Side-chain swaps in an antibody against a Flavobacteriales sorting domain protein

The target was a secretion system C-terminal sorting domain-containing protein from Flavobacteriales, possibly a single domain of it. The site lay mostly on strands and loops, with a small helical part, and mixed charged, polar and aromatic side chains.

Target sequence: MKHFILFISFLIFTLGTASAQSRFDQDKGSISIYPNPTSATFTIKFDNPSKASSVSIYSIIGNEVMSKKLDGSSKMNFNVQGLKKGKYIVRVFNEDGTTETQSLIKN

The binder was an antibody Fv with a heavy chain (HC) and a light chain (LC), which began as: VH: QVQLVQSGAEVKKPGASVKVSCKASGYTSAHLVINWVRQAPGQGLEWMGDIKPANGDTQYDKKFQGRVTMTRDTSISTAYMELSRLRSDDTAVYYCARSVRYGDKLSTLLVWGQGTTVTVSS VL: DIQMTQSPSFLSASVGDRVTITCRASQGIFMELAWYQQKPEKAPKRLIYAAHFLASGVPSRFSGSGSGTEFTLTISSLQPEDFATYYCQQYRSYPLTFGQGTKLEIK

Computed backbone of the complex, before any changes:
Amino acid sequence: MKHFILFISFLIFTLGTASAQSRFDQDKGSISIYPNPTSATFTIKFDNPSKASSVSIYSIIGNEVMSKKLDGSSKMNFNVQGLKKGKYIVRVFNEDGTTETQSLIKN
Amino acid sequence: QVQLVQSGAEVKKPGASVKVSCKASGYTSAHLVINWVRQAPGQGLEWMGDIKPANGDTQYDKKFQGRVTMTRDTSISTAYMELSRLRSDDTAVYYCARSVRYGDKLSTLLVWGQGTTVTVSS
Amino acid sequence: DIQMTQSPSFLSASVGDRVTITCRASQGIFMELAWYQQKPEKAPKRLIYAAHFLASGVPSRFSGSGSGTEFTLTISSLQPEDFATYYCQQYRSYPLTFGQGTKLEIK
């Protein structure tokens, strides 16, 4: 979280606006997760699929609680009914070594 | 599969310059980055800098700032690293290596060239 | 700059041994850590990306672990072709930096 905020602040300083930085980064692809918060399931939508290799869900302290390999689909569904209430980190791993991260709130 | 093919070995005197080339087949992504990494005899790997061939943007390690220039010629899919005012401790194998960059997000060094030996001696 | 420190610098081992190499970052790099293998007079080859994931074509006896500042590379059952020098490398921020290397020698 702190390092992500520092990256955004650095980019805004060098490029002028967060909106301009966000549009520049859209070529990489981005993910959406919904519903968030969730009580039972959520869906990941990939705006630019095909480069992602896997998804993992981590507890806030860093323990991996779930993972799935990607099959190239633009959407994937996750059943998190068995997870305890709390905040989780959803990470998408790409074959080039880059990652994408979103917070998930489980009710 | 992308391959990186480098120019041949060079022998230089102190004070000269050397320019090493790196030809990349499959030079198609706007996000592609060519890195330069050197290795002195018996020593570890040292990152020197990189260039994004799509726009010519460069990043140099501060150790080489002022002596290194990285360029490219997109018409022949070739990147170049030039090191000036050579010293004997610049004797090393110089590698090019492919990565990608999406904004501030960096990647691993995916594909490496075969290396170019540069020897600097009086 | 982020300094990367490997341990040990030298390791002598026999075929079939389990080998562990560690890498420490001077500041947090999340999971943006790669491992490379280099044989004499050859270019390095990528083994691990994002601290944990095997690059394509890398044997399953190799594994990576860690996050933040502490990372390990493990070879579960050493083979003759595994005698080489191993480097960790952070790709969190510029300048990219490598560990000093671990030379793995036949006992």

Numbering runs sequentially along each chain, and residues without an HC or LC label belong to the target. All structures and changes in binding described here were predicted by computation, and none was observed in an experiment. Each mutant was built on, and compared with, the best design so far, called the incumbent.

The first mutant, HC K105T + HC L106D in CDR-H3, had lower predicted affinity than the start. HC K105 had hydrogen-bonded to the backbone of T99, while HC L106 had only grazed T98. The mutant could not be placed reliably on the target, so its contacts were unknown. Losing the lysine's reach or adding a carboxylate near an acidic stretch could each have been responsible.

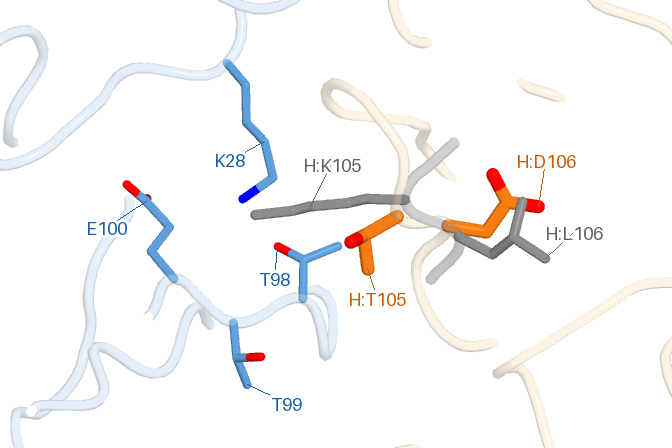
HC K105T + HC L106D laid onto the earlier pose near K28, T98, T99 and E100, with old side chains gray, new ones orange and target residues blue. Only one of the repeated predictions is pictured each time, with dashes for its possible hydrogen bonds; only those that persist from model to model count as bonds in the text.

With LC F30D in CDR-L1, predicted affinity rose sharply. The phenylalanine had rested against R91, and the aspartate formed a salt bridge with that arginine as the binder shifted position. An aromatic ring can lie along an arginine, but a carboxylate offers both opposite charge and hydrogen-bond acceptors, which probably explained the gain. This mutant became the incumbent.

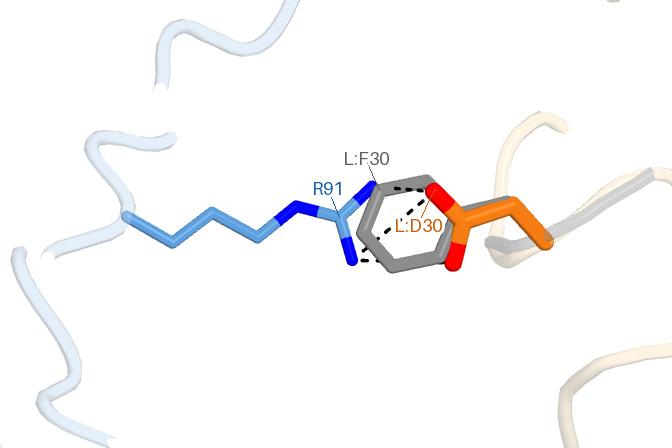
LC F30D beside R91, with the old binder laid onto the new pose.

HC H31N in CDR-H1 left predicted binding about the same. The histidine had made no consistent contact, and the asparagine merely brushed F24 and D25. The pose moved and HC Y102 settled against T98, but these additions apparently counted for little, and the incumbent stayed.

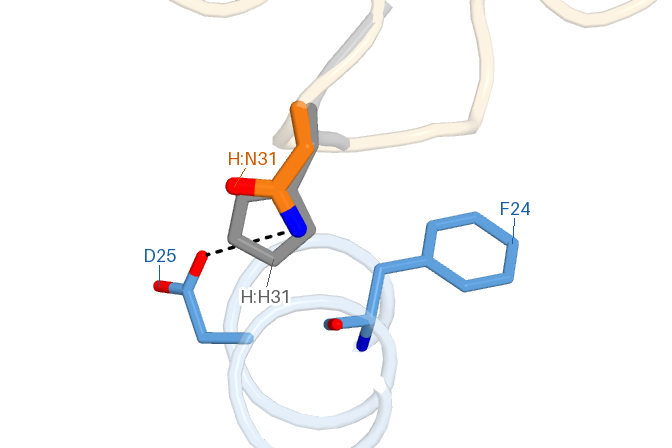
HC H31N near F24 and D25, with the old binder laid onto the new pose.

The framework mutant LC Y49T was predicted to bind more weakly. The tyrosine had hydrogen-bonded to S53 and lain against E95 and G97. In the shifted pose, threonine scarcely reached those two residues and made no bond to S53. It retained a hydroxyl, but presumably on too short a side chain to do the same work.

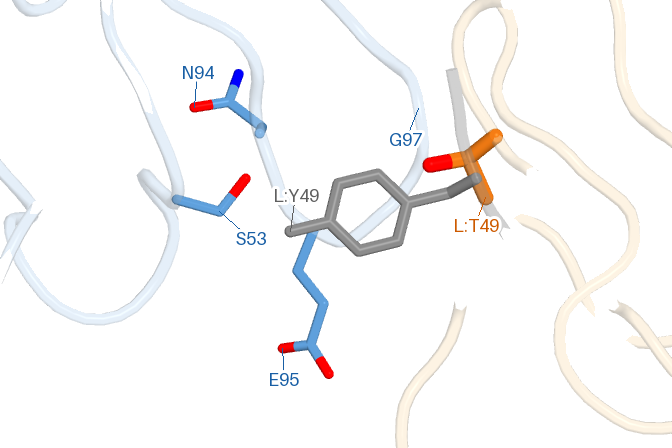
LC Y49T with S53, N94, E95 and G97.

Predicted affinity was essentially unchanged by HC T28Q in CDR-H1. Although the pose shifted, neither threonine nor the longer glutamine held a lasting contact with the target. The new amide seemed to have no partner, and the swap was not kept.

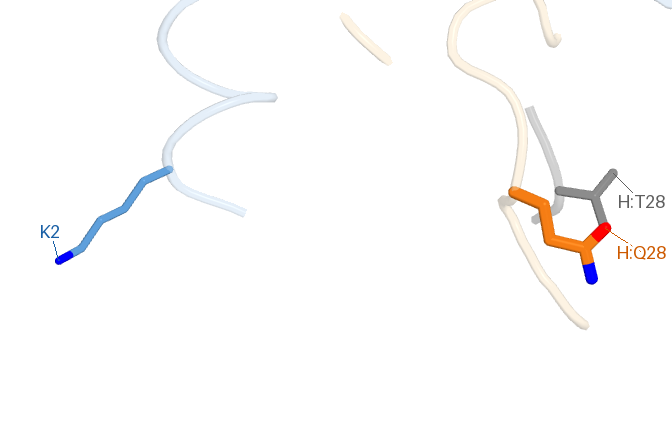
HC T28Q with the target's K2.

For LC Y49N, predicted affinity fell. Asparagine still lay against G97, but lost the contact with E95 and the hydrogen bond to S53. In the altered pose HC H31 bonded to D27 and HC Y102 met T98, without making up the difference. Together with the threonine mutant, this suggested that a small polar residue could not replace the tyrosine's broad ring and far-reaching hydroxyl.

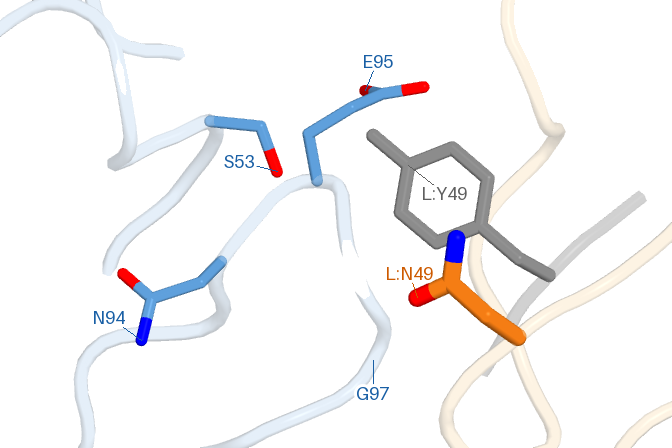
LC Y49N with S53, N94, E95 and G97.

HC K105L + LC M31W, in CDR-H3 and CDR-L1, made predicted binding much weaker. The lysine had only skimmed T98 and T99 in the incumbent, whereas leucine packed against T98. The methionine had contacted F93, and tryptophan spread across R91, F93 and T99. As the binder moved, HC Y102 gained contact with T98 but lost its hydrogen bond to K51, and the salt bridge between LC D30 and R91 broke. The bulky indole may have disturbed that charge pair, although the two swaps were not tested separately. More packing did not guarantee a better interface.

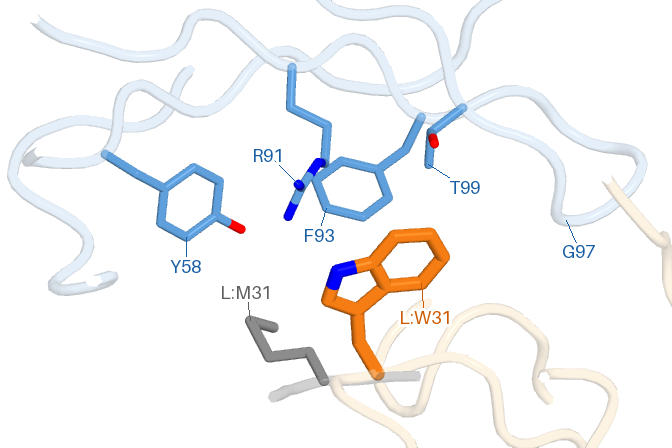
LC M31W among Y58, R91, F93, G97 and T99.

Predicted affinity decreased steeply with HC T28Y + LC D30A. HC T28 had lacked a stable partner, LC D30 had been paired with R91, and no dependable pose emerged for the mutant. Because alanine cannot form a salt bridge and HC position 28 had tolerated glutamine, the LC swap was the likelier cause. A penalty from the large tyrosine could not be excluded.

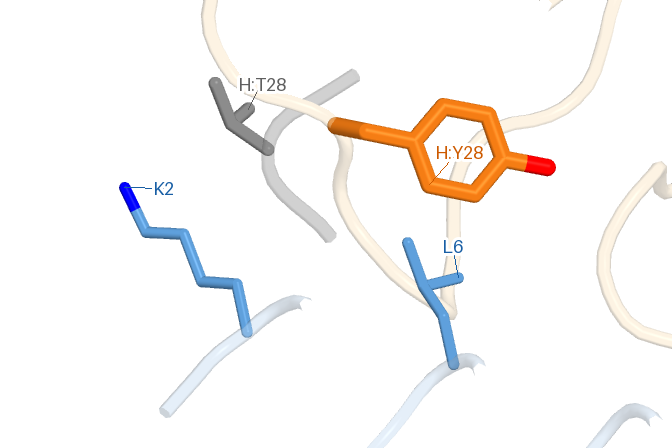
HC T28Y laid onto the earlier pose, with K2 and L6.

HC N55D + HC Y102N, in CDR-H2 and CDR-H3, produced no appreciable change in predicted affinity. HC position 55 lost a faint contact with Q21. At HC position 102, asparagine kept the packing against K28 but not the hydrogen bond to K51, and the shifted pose brought HC H31 against P49. The lost bond was either worth little or offset by other changes. Neither swap was carried forward.

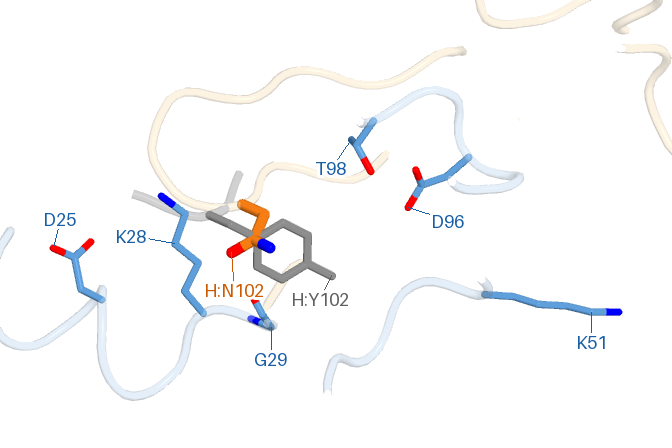
HC Y102N with D25, K28, G29, K51, D96 and T98.

The CDR-H3 mutant HC S107D was predicted to bind far more weakly. Serine had sat directly against D96, a residue also engaged by HC V100, HC T108 and HC L110. The mutant's placement was uncertain, but putting one carboxylate beside another in such close quarters would be expected to cause repulsion.

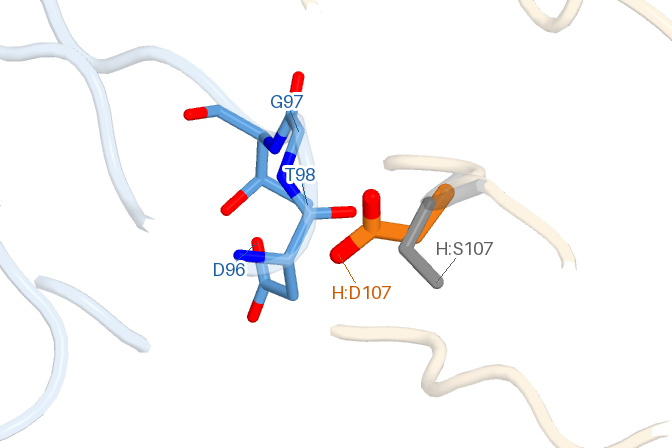
HC S107D laid onto the earlier pose, with D96, G97 and T98.

With HC S107Y, predicted affinity was also much lower. Again there was no trustworthy pose to show what replaced the serine's contact with D96. Tyrosine is uncharged, so repulsion could not account for both results. The simplest shared explanation was that this position had room only for a small side chain, and the serine stayed.

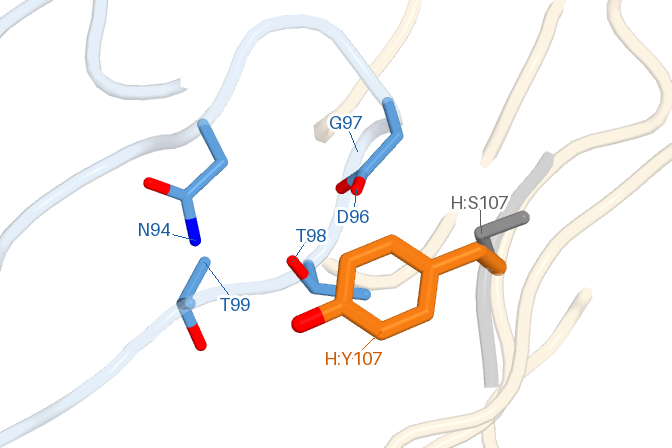
HC S107Y laid onto the earlier pose, with N94, D96, G97, T98 and T99.

Predicted binding held roughly steady with HC K52L in CDR-H2. The lysine had formed a salt bridge with D25, whereas leucine found no regular partner, and HC H31 came to rest on D27 in the shifted pose. A salt bridge can be worth little when it barely repays the cost of stripping water from its charges, and the new contact may also have compensated. The incumbent kept its lysine.

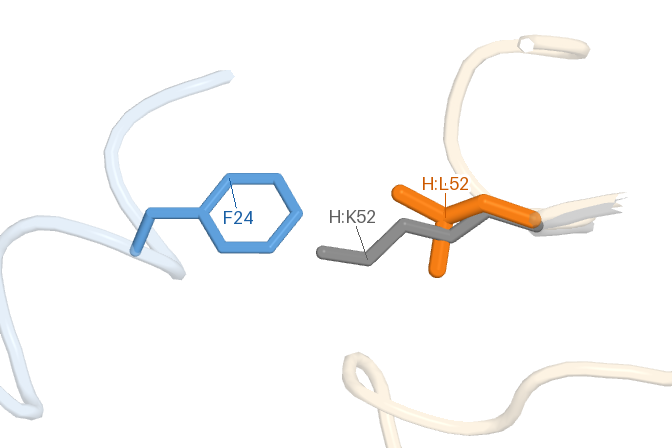
HC K52L near F24, with the old binder laid onto the new pose.

HC A30P in CDR-H1 gave about the same predicted affinity as the incumbent. The pose moved, but neither residue engaged the target consistently. Proline restricts the backbone, a constraint this loop apparently accepted without benefit, and the swap was set aside.

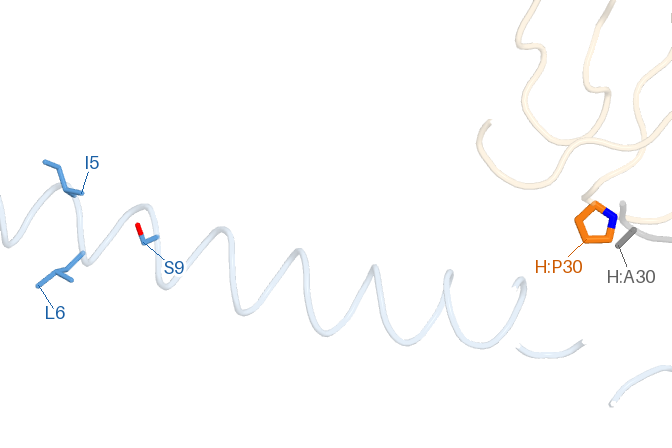
HC A30P with I5, L6 and S9.

LC E32F + LC H52R, in CDR-L1 and CDR-L2, was predicted to bind more tightly. Neither original residue had maintained a contact. In the new pose, the arginine hydrogen-bonded to S56 and Y58 and formed a salt bridge with E64, while the phenylalanine lightly touched G97 and T99. Arginine's length and its several hydrogen-bond donors seemed well suited to this polar patch. Removing a glutamate near an acidic surface might also have helped, so the credit could not be divided. Both swaps entered the incumbent.

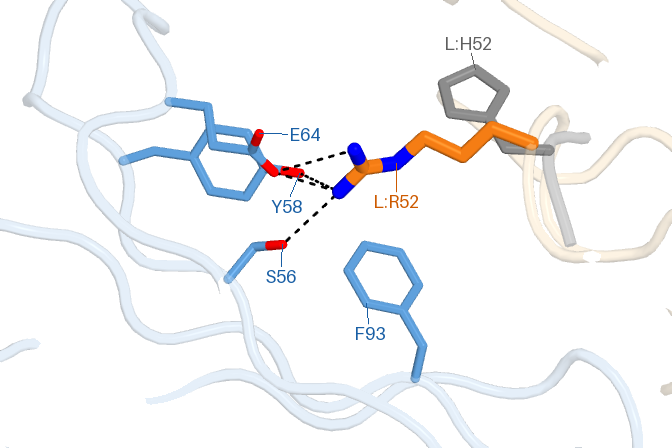
LC H52R with S56, Y58, E64 and F93.

Predicted affinity increased with LC M31V in CDR-L1. Methionine had packed against F93, whereas valine made only glancing contact with R91, F93 and T99. The binder shifted, HC Y102 gained a hydrogen bond to D96, and LC A50 lost its contact with F93. The local contacts did not explain the gain, though a compact side chain may have let the rest of the interface seat better. The swap was kept.

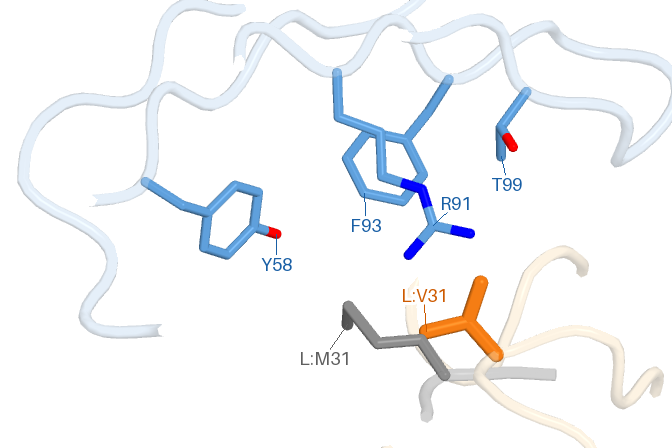
LC M31V with Y58, R91, F93 and T99.

The best design overall was therefore LC F30D + LC M31V + LC E32F + LC H52R, with the HC unchanged. Its modelled interface was confidently placed, and its predicted binding was far stronger than that of the start.

Final sequence: VH: QVQLVQSGAEVKKPGASVKVSCKASGYTSAHLVINWVRQAPGQGLEWMGDIKPANGDTQYDKKFQGRVTMTRDTSISTAYMELSRLRSDDTAVYYCARSVRYGDKLSTLLVWGQGTTVTVSS VL: DIQMTQSPSFLSASVGDRVTITCRASQGIDVFLAWYQQKPEKAPKRLIYAARFLASGVPSRFSGSGSGTEFTLTISSLQPEDFATYYCQQYRSYPLTFGQGTKLEIK

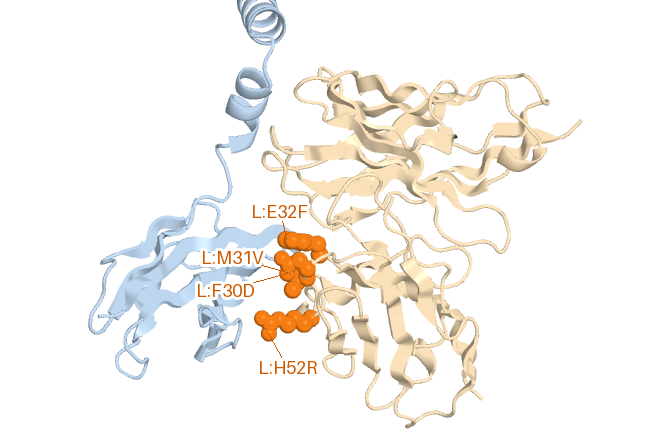
The whole final complex, with the target pale blue, the binder pale orange and the side chains that differ from the start as orange spheres.

The predictions favored a binder that met the target's charges with their opposites: an aspartate at LC 30 for R91, and an arginine at LC 52 for E64, S56 and Y58. That arginine was tested only together with phenylalanine at LC 32, which ended up against T99. They also favored a compact valine at LC 31 and a tyrosine at LC 49, long enough to span S53, E95 and G97.

Around D96 they favored a small serine at HC 107, alongside packing from HC V100 and HC L110 and hydrogen bonds from HC Y102 and HC T108. LC R46, LC Y91 and HC K105 bonded to the nearby target backbone, and LC F53 covered S54 and F93, although none of these four was swapped alone. The swaps tried in CDR-H1 and CDR-H2 brought no predicted gain. The changes to avoid were an acidic or bulky residue at HC 107 and a short polar one at LC 49. On the less certain evidence of paired swaps, the predictions also disfavored removing the charge at LC 30, placing tryptophan at LC 31, and replacing HC K105 or making HC 106 acidic.